# Mutations in a minibinder against an EthD domain-containing protein

The binder covers a largely helical surface of an EthD domain-containing protein from Pseudomonadota, where exposed hydrophobic side chains lie among charged ones. The binder itself has 74 residues and three helices. All complexes described here are modeled, and every binding outcome is a prediction rather than a measurement.

Target sequence: MIKLIIAIKRKSNFTQEEFREYLSTTHAKLVRECPASQKFVRKYVQSYTLPIGIDGRQLDTSSQGFDAASELWFDTTEDMRSFFFNPDYLANVRPDESKFSDMEHCVFFVTEERQII

Starting binder sequence: GEFPITEEVIQKFIDFYAEHRLMWFKLADKAAEIVLKRMGDSDIDELNPEDKEEFKSKYYKELLKLVDEFYASQ

Backbone model:
Amino acid sequence: MIKLIIAIKRKSNFTQEEFREYLSTTHAKLVRECPASQKFVRKYVQSYTLPIGIDGRQLDTSSQGFDAASELWFDTTEDMRSFFFNPDYLANVRPDESKFSDMEHCVFFVTEERQII
Amino acid sequence: GEFPITEEVIQKFIDFYAEHRLMWFKLADKAAEIVLKRMGDSDIDELNPEDKEEFKSKYYKELLKLVDEFYASQ
């Protein structure tokens, strides 16, 4: 099993609140309703950046932060490829991502989990 | 008209992504923008099933055209 992590930078015309609302409702619905998601995605989690540092202090995240991380689990890398190049995903989900994401500043990385605790 | 989304077309997109990752996202966005404007600037999430199928067909045709034009310009 593999996990894709997408660190997301929101488009400048979205506030953090608008971004959270859009990603968690409108966009999430498109993902859930896409037939490819039911076939290939085993788990999907969205994590939203809080303006708090590891020391507990309030931070301004506007200069260098990401606004969210999306995590998607697949059984294999082949399933991940089949999902992202599936005709329904490419047409109905992928274009919507550009409404709220600054795609050039998003970071994608494919991982294998090792549970430590 | 329905544009056939063949294994050959999908493989061309996979190969393009592998070679030109950032350009892939730019061309995909451009193709979507062009097709939505032709269809009256509808949002994808508000399209009925018939219009979603029309968008899918036109989107793939436009995206393939843009990918082919990129290769021709090299």
């Amino acid at each position: 099993m593999i996990k894709l992590i997408i660190a997301i930078k929101r488009k400048s015309n979205f506030t953090q609140e608008e971004f959270r609302e859009y990603l968690s409702t409108t966009h999430a619905k498109l993902v859930r309703e896409c037939p490819a998601s039911q076939k290939f995605v085993r788990k999907y989690v969205q994590s939203y950046t809080l303006p708090i540092g590891i020391d507990g202090r309030q931070l301004d995240t506007s200069s260098q932060g990401f606004d969210a991380a999306s995590e998607l689990w697949f059984d294999t890398t082949e399933d991940m490829r089949s999902f992202f190049f599936n005709p329904d995903y490419l047409a109905n989900v992928r274009p919507d991502e550009s409404k709220f994401s600054d795609m050039e500043h998003c970071v994608f990385f494919v991982t294998e989990e090792r549970q430590i605790i | 008209g329905e544009f056939p989304i063949t294994e050959e077309v999908i493989q061309k997109f996979i190969d393009f992504y592998a070679e030109h990752r950032l350009m892939w996202f730019k061309l995909a966005d451009k193709a979507a923008e062009i097709v939505l404007k032709r269809m009256g600037d509808s949002d994808i999430d508000e399209l009925n099933p018939e219009d979603k199928e029309e968008f899918k067909s036109k989107y793939y045709k436009e995206l393939l055209k843009l990918v082919d034009e990129f290769y021709a310009s090299q």

Each trial mutates the current lead, initially the starting binder, and is compared with it.

Trial 1. Aspartate 43 to phenylalanine is combined with phenylalanine 55 to arginine. Asp43, in a loop, forms a salt bridge with target Lys99, while Phe55 in helix 3 rests on target Ala91. Computed binding goes down sharply, and the binder cannot be placed reliably. Losing the charge pair, adding charge at a nonpolar contact, or both could be responsible.

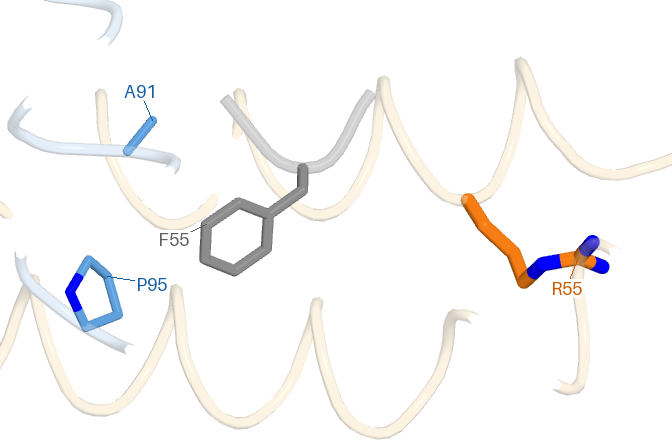
Phenylalanine 55 to arginine, overlaid on the earlier pose, with the old side chain gray, the new one orange, and target Ala91 and Pro95 blue. The close-ups each come from a single predicted structure, whose polar contacts are dashed; the text follows the consensus of the predictions, so the two can differ.

Trial 2. Tyrosine 17 to isoleucine accompanies phenylalanine 55 to serine. Tyr17 in helix 1 lies against target Phe85, and Phe55 against target Ala91. The pair sends computed binding far down. No dependable pose emerges, plausibly because two aromatic contacts are removed, though their effects cannot be separated.

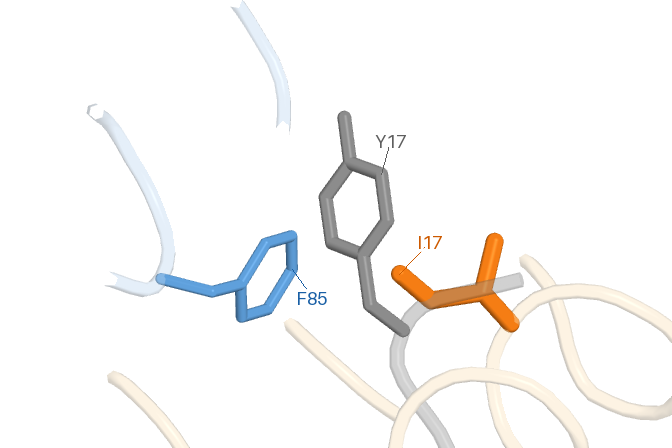
Tyrosine 17 to isoleucine, overlaid on the earlier pose beside target Phe85.

Trial 3. Aspartate 29 to lysine changes a helix 2 residue that forms a salt bridge with target Arg94 and a hydrogen bond with target Ser98. Computed binding goes down. The pose is uncertain, but a positive charge facing the arginine probably turns attraction into repulsion.

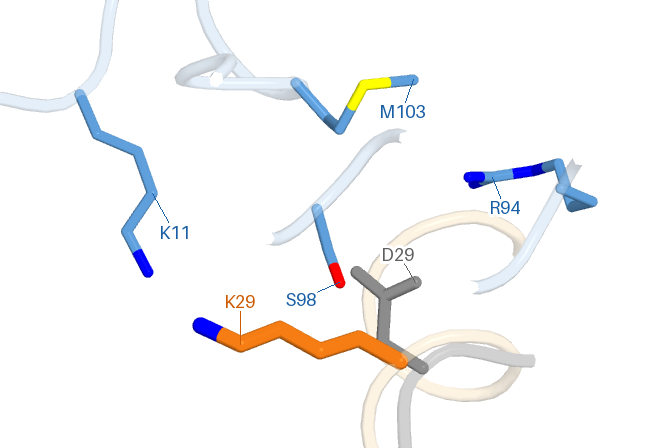
Aspartate 29 to lysine, with target Lys11, Arg94, Ser98 and Met103.

Trial 4. Tyrosine 60 to leucine replaces a helix 3 residue that touches target Pro87 and Leu90 and hydrogen-bonds to that proline's backbone. Computed binding goes up substantially, and the variant becomes the current lead. Leu60 keeps both nonpolar contacts without the hydrogen bond, while binder Ile10 now reaches target Pro87 and binder Phe13 reaches target Leu90. The smaller side chain may let helix 1 settle closer.

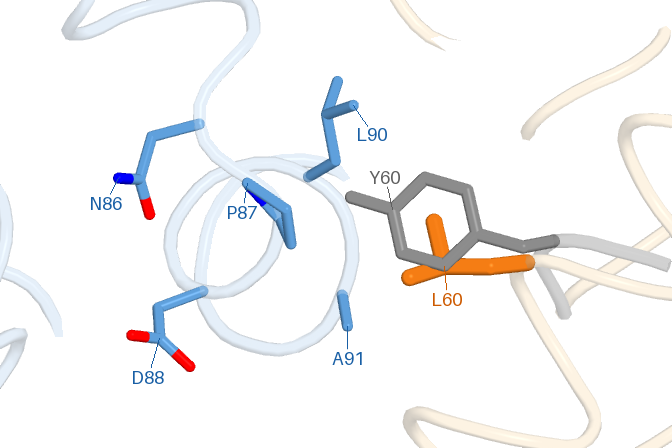
Tyrosine 60 to leucine, near target Pro87, Leu90 and Ala91.

Trial 5. Phenylalanine 13 to methionine alters a helix 1 contact with target Phe85 and Leu90. Computed binding goes down. Met13 only grazes those residues, suggesting that a flexible chain fills this space less well than a ring.

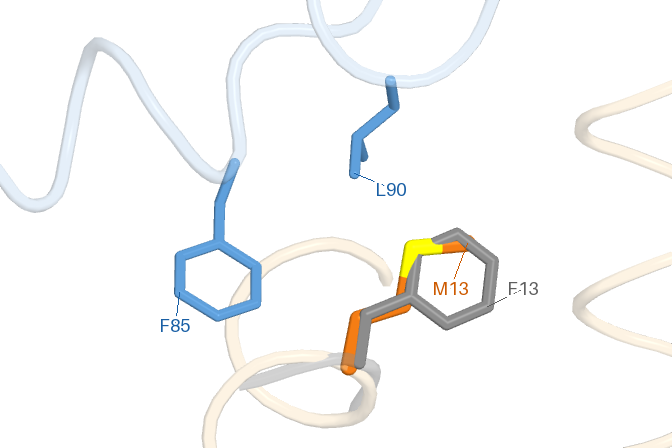
Phenylalanine 13 to methionine, with target Phe85 and Leu90.

Trial 6. Isoleucine 5 to tyrosine, in the N-terminal loop, comes with isoleucine 10 to glutamine in helix 1. Both isoleucines touch target Pro87. Computed binding goes up, and both mutations are carried forward. Tyr5 hydrogen-bonds to the backbone of target Phe85 and covers target Pro87 and Leu90. Gln10 meets target Phe85, and binder Phe25 gains contact with target Phe108. The added bond and broader packing may both help, but this trial isolates neither mutation.

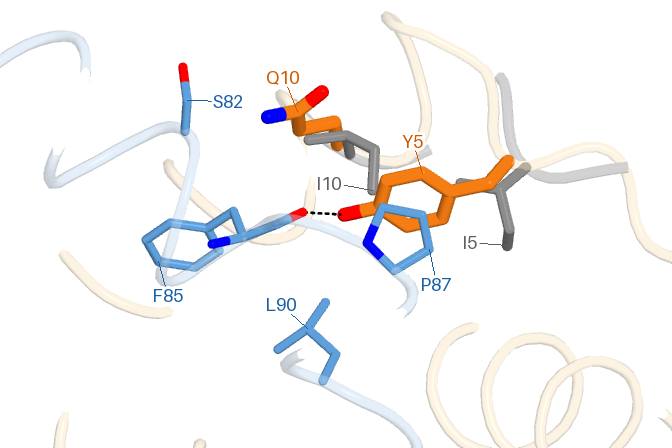
Isoleucine 5 to tyrosine and isoleucine 10 to glutamine, with target Ser82, Phe85, Pro87 and Leu90.

Trial 7. Alanine 32 to lysine is paired with tyrosine 59 to isoleucine. Ala32 in helix 2 touches target Pro95, and Tyr59 in helix 3 spans target Leu90, Ala91 and Pro95. Together the mutations bring computed binding down. Lys32 adds a hydrogen bond to the backbone of target Pro95, but Ile59 misses target Leu90, and helix 2 loses packing against target Arg94, Glu104 and Phe108. Either mutation might shift the binder's seating.

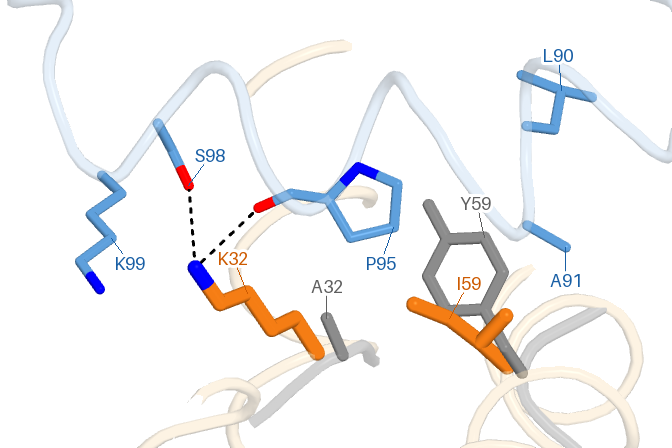
Tyrosine 59 to isoleucine and alanine 32 to lysine, near target Leu90, Ala91 and Pro95.

Trial 8. Tyrosine 59 to phenylalanine removes the hydroxyl from the ring lying across target Leu90, Ala91 and Pro95. Computed binding is essentially unchanged, and the current lead keeps tyrosine. Phe59 makes the same contacts, so the ring appears sufficient in this background.

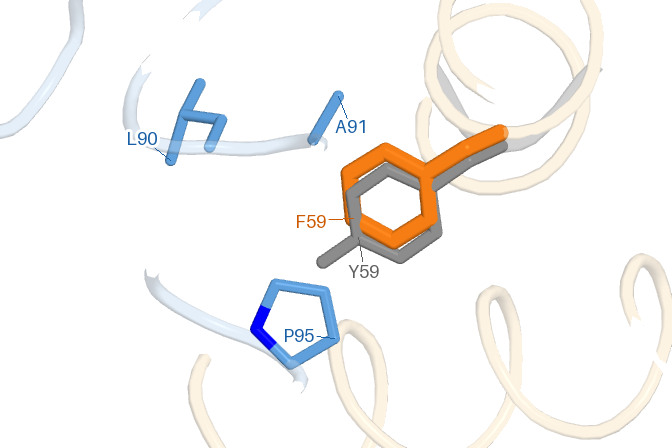
Tyrosine 59 to phenylalanine, with target Leu90, Ala91 and Pro95.

Trial 9. Phenylalanine 13 to serine replaces the ring that meets target Phe85 and Leu90. Computed binding goes down steeply, leaving no reliable pose. A small polar group presumably gives up even the partial hydrophobic cover that methionine provides.

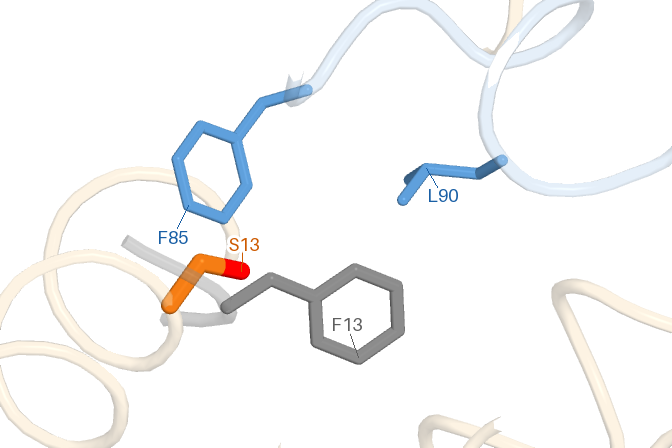
Phenylalanine 13 to serine, overlaid on the earlier pose beside target Phe85 and Leu90.

Trial 10. Aspartate 45 to leucine changes a loop residue that touches target Thr26 and sits near target Asp96. Computed binding goes up, and Leu45 joins the current lead. It contacts target Thr26 and Leu30, and binder Ile44 regains target Asn92, although binder Ala32 and Tyr59 leave target Pro95. Relief of repulsion between the two aspartates is a likely cause.

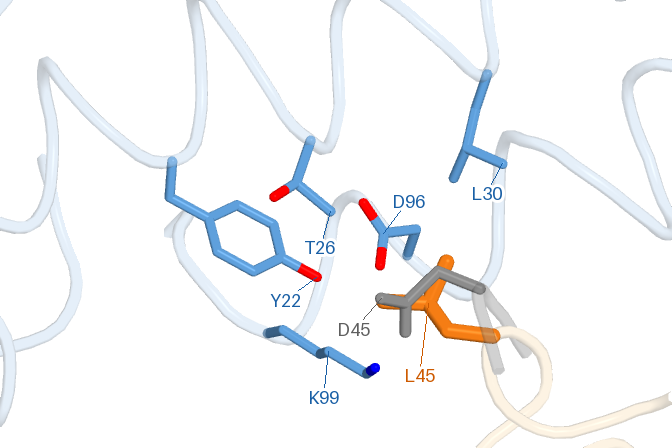
Aspartate 45 to leucine, near target Thr26, Leu30 and Asp96.

Trial 11. Tyrosine 59 to phenylalanine is tried on the new lead, where the ring touches target Leu90 and Ala91. This time computed binding goes far down, and the binder's placement is uncertain. The contacts do not explain the difference from trial 8.

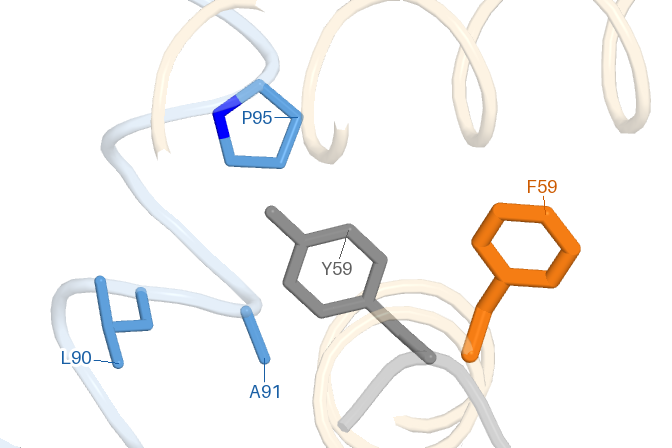
Tyrosine 59 to phenylalanine, overlaid on the earlier pose with target Leu90, Ala91 and Pro95.

Trial 12. Isoleucine 44 to asparagine alters the loop residue resting on target Asn92. Computed binding goes down by a wide margin. No trustworthy pose remains, but isoleucine's nonpolar bulk may be what seats this loop.

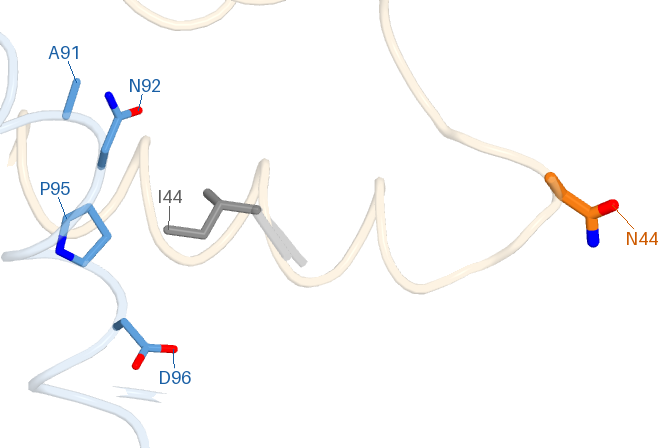
Isoleucine 44 to asparagine, overlaid on the earlier pose near target Asn92 and Pro95.

Trial 13. Isoleucine 14 to tryptophan is combined with leucine 60 to asparagine. Ile14 in helix 1 contacts target Arg81 and Phe85, and Leu60 contacts target Pro87 and Leu90. Computed binding goes down heavily. Trp14 keeps the same partners, while Asn60 hydrogen-bonds to the backbone of target Pro87 but loses target Leu90. Among other shifts, binder Gln10 stops packing against target Phe85. Crowding by tryptophan or lost hydrophobic contact at position 60 could each contribute.

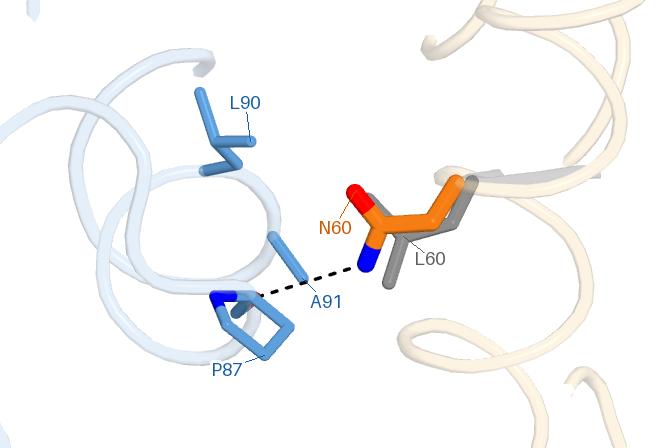
Leucine 60 to asparagine, with target Pro87, Leu90 and Ala91.

Trial 14. Tyrosine 5 to isoleucine restores the starting residue where tyrosine bonds to the backbone of target Phe85 and covers target Pro87 and Leu90. The reversion takes computed binding far down. Ile5 makes no lasting target contact, which suggests that tyrosine's reach and hydroxyl matter, at least alongside binder Gln10.

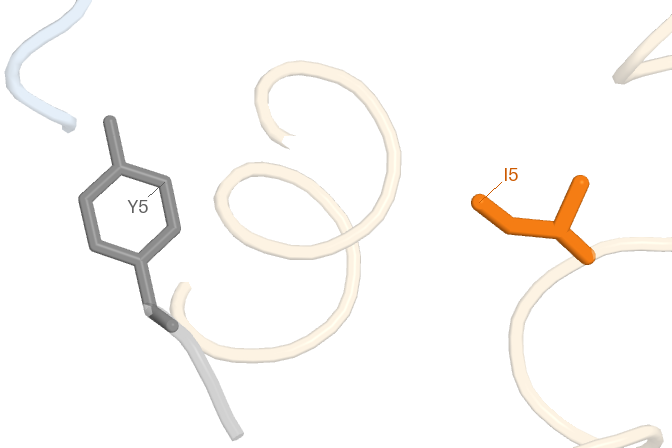
Tyrosine 5 to isoleucine, with the old binder overlaid on the new pose and no target residue close enough to draw.

Trial 15. Glutamine 10 to valine replaces a residue that now both touches target Phe85 and hydrogen-bonds to its backbone. Computed binding goes down markedly, with no well-defined pose. Valine is probably too short, lacks the bonding amide, and is also less suited to a helix.

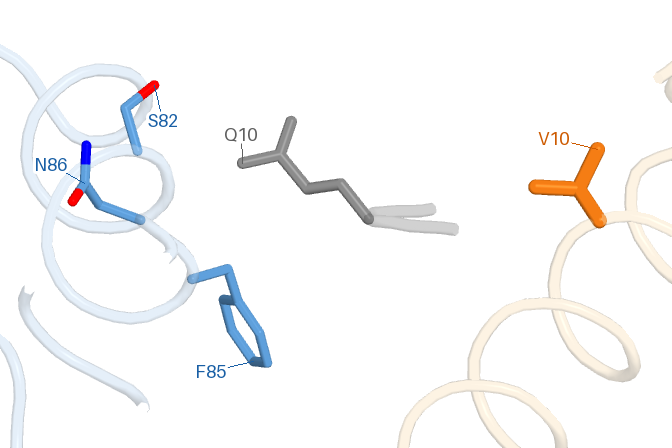
Glutamine 10 to valine, overlaid on the earlier pose with target Ser82, Phe85 and Asn86.

Trial 16. Tryptophan 24 to isoleucine changes a helix 2 residue lying against target Phe85 and Leu90. The mutation drives computed binding far down. The pose is unresolved, but isoleucine likely cannot fill the space left by the broad indole ring.

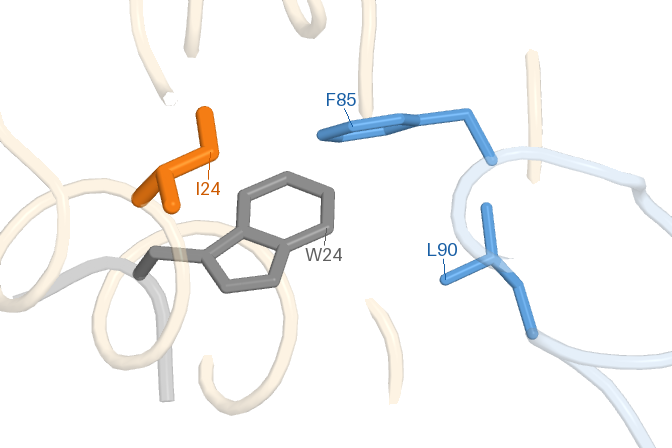
Tryptophan 24 to isoleucine, with target Phe85 and Leu90.

Trial 17. Leucine 45 to asparagine alters the loop contact with target Thr26 and Leu30. Computed binding holds about level, and leucine is retained. Asn45 instead hydrogen-bonds to target Tyr22 and Asp96. Since both neutral residues serve, the gain in trial 10 probably owes more to removing the charge than to hydrophobic packing.

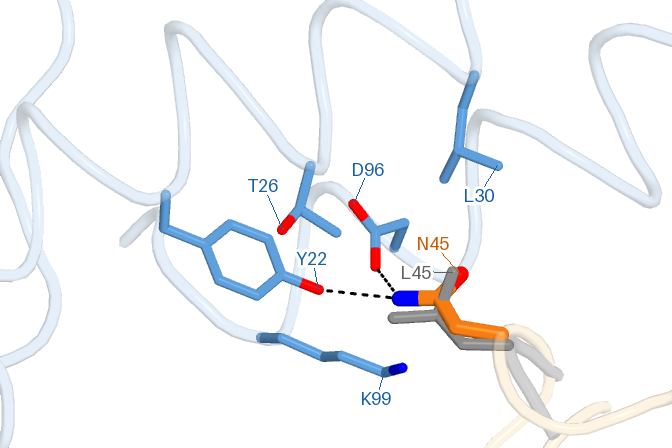
Leucine 45 to asparagine, near target Tyr22, Thr26, Leu30 and Asp96.

Trial 18. Phenylalanine 13 to valine puts a branched side chain where the ring contacts target Phe85 and Leu90. Computed binding goes down. Val13 reaches only target Phe85, binder Trp24 loses both its partners, and binder Gln10 loses its packing. The ring may therefore also support neighboring contacts.

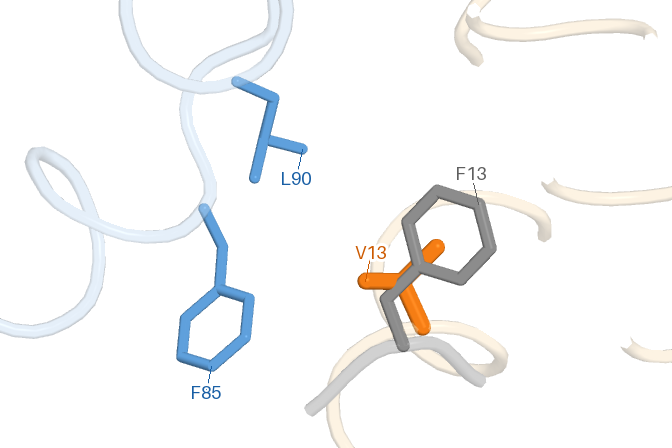
Phenylalanine 13 to valine, with target Phe85 and Leu90.

The best design overall is the lead from trial 10, carrying Tyr5, Gln10, Leu45 and Leu60. Its computed binding is far above that of the start, and its interface is predicted with confidence.

Final binder sequence: GEFPYTEEVQQKFIDFYAEHRLMWFKLADKAAEIVLKRMGDSDILELNPEDKEEFKSKYLKELLKLVDEFYASQ

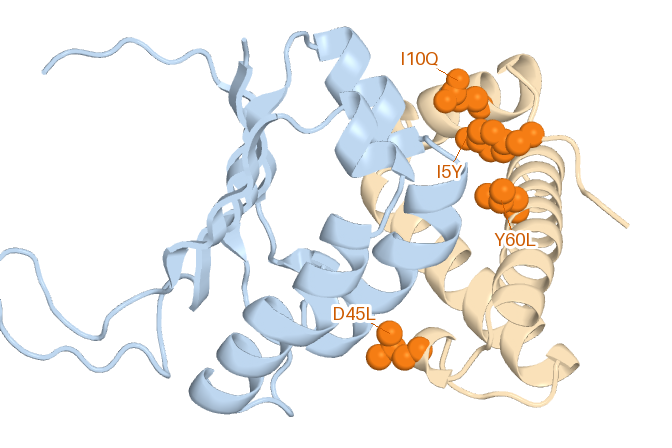
The final complex, with the target pale blue, the binder pale orange, and side chains that differ from the start as orange spheres.

The predictions favor close coverage of the target's hydrophobic patch at Phe85, Pro87 and Leu90. On the binder, this means aromatic rings at positions 13 and 24, leucine rather than tyrosine at 60, and Tyr5 and Gln10, which combine packing with hydrogen bonds to the target backbone. Around that patch, they favor an acid at binder position 29 facing target Arg94, a nonpolar residue at binder position 44, and a neutral one at 45 beside target Asp96. Binder Tyr59 is safest kept, because phenylalanine is tolerated in only one of two backgrounds. Binder Ile14, Tyr17, Ala32, Asp43 and Phe55 also seem worth keeping, though the evidence comes only from paired mutations.

The predictions disfavor replacing the contact rings with smaller or more flexible side chains, and placing like charges across the interface. An extra hydrogen bond is no guarantee of stronger computed binding when packing is lost with it.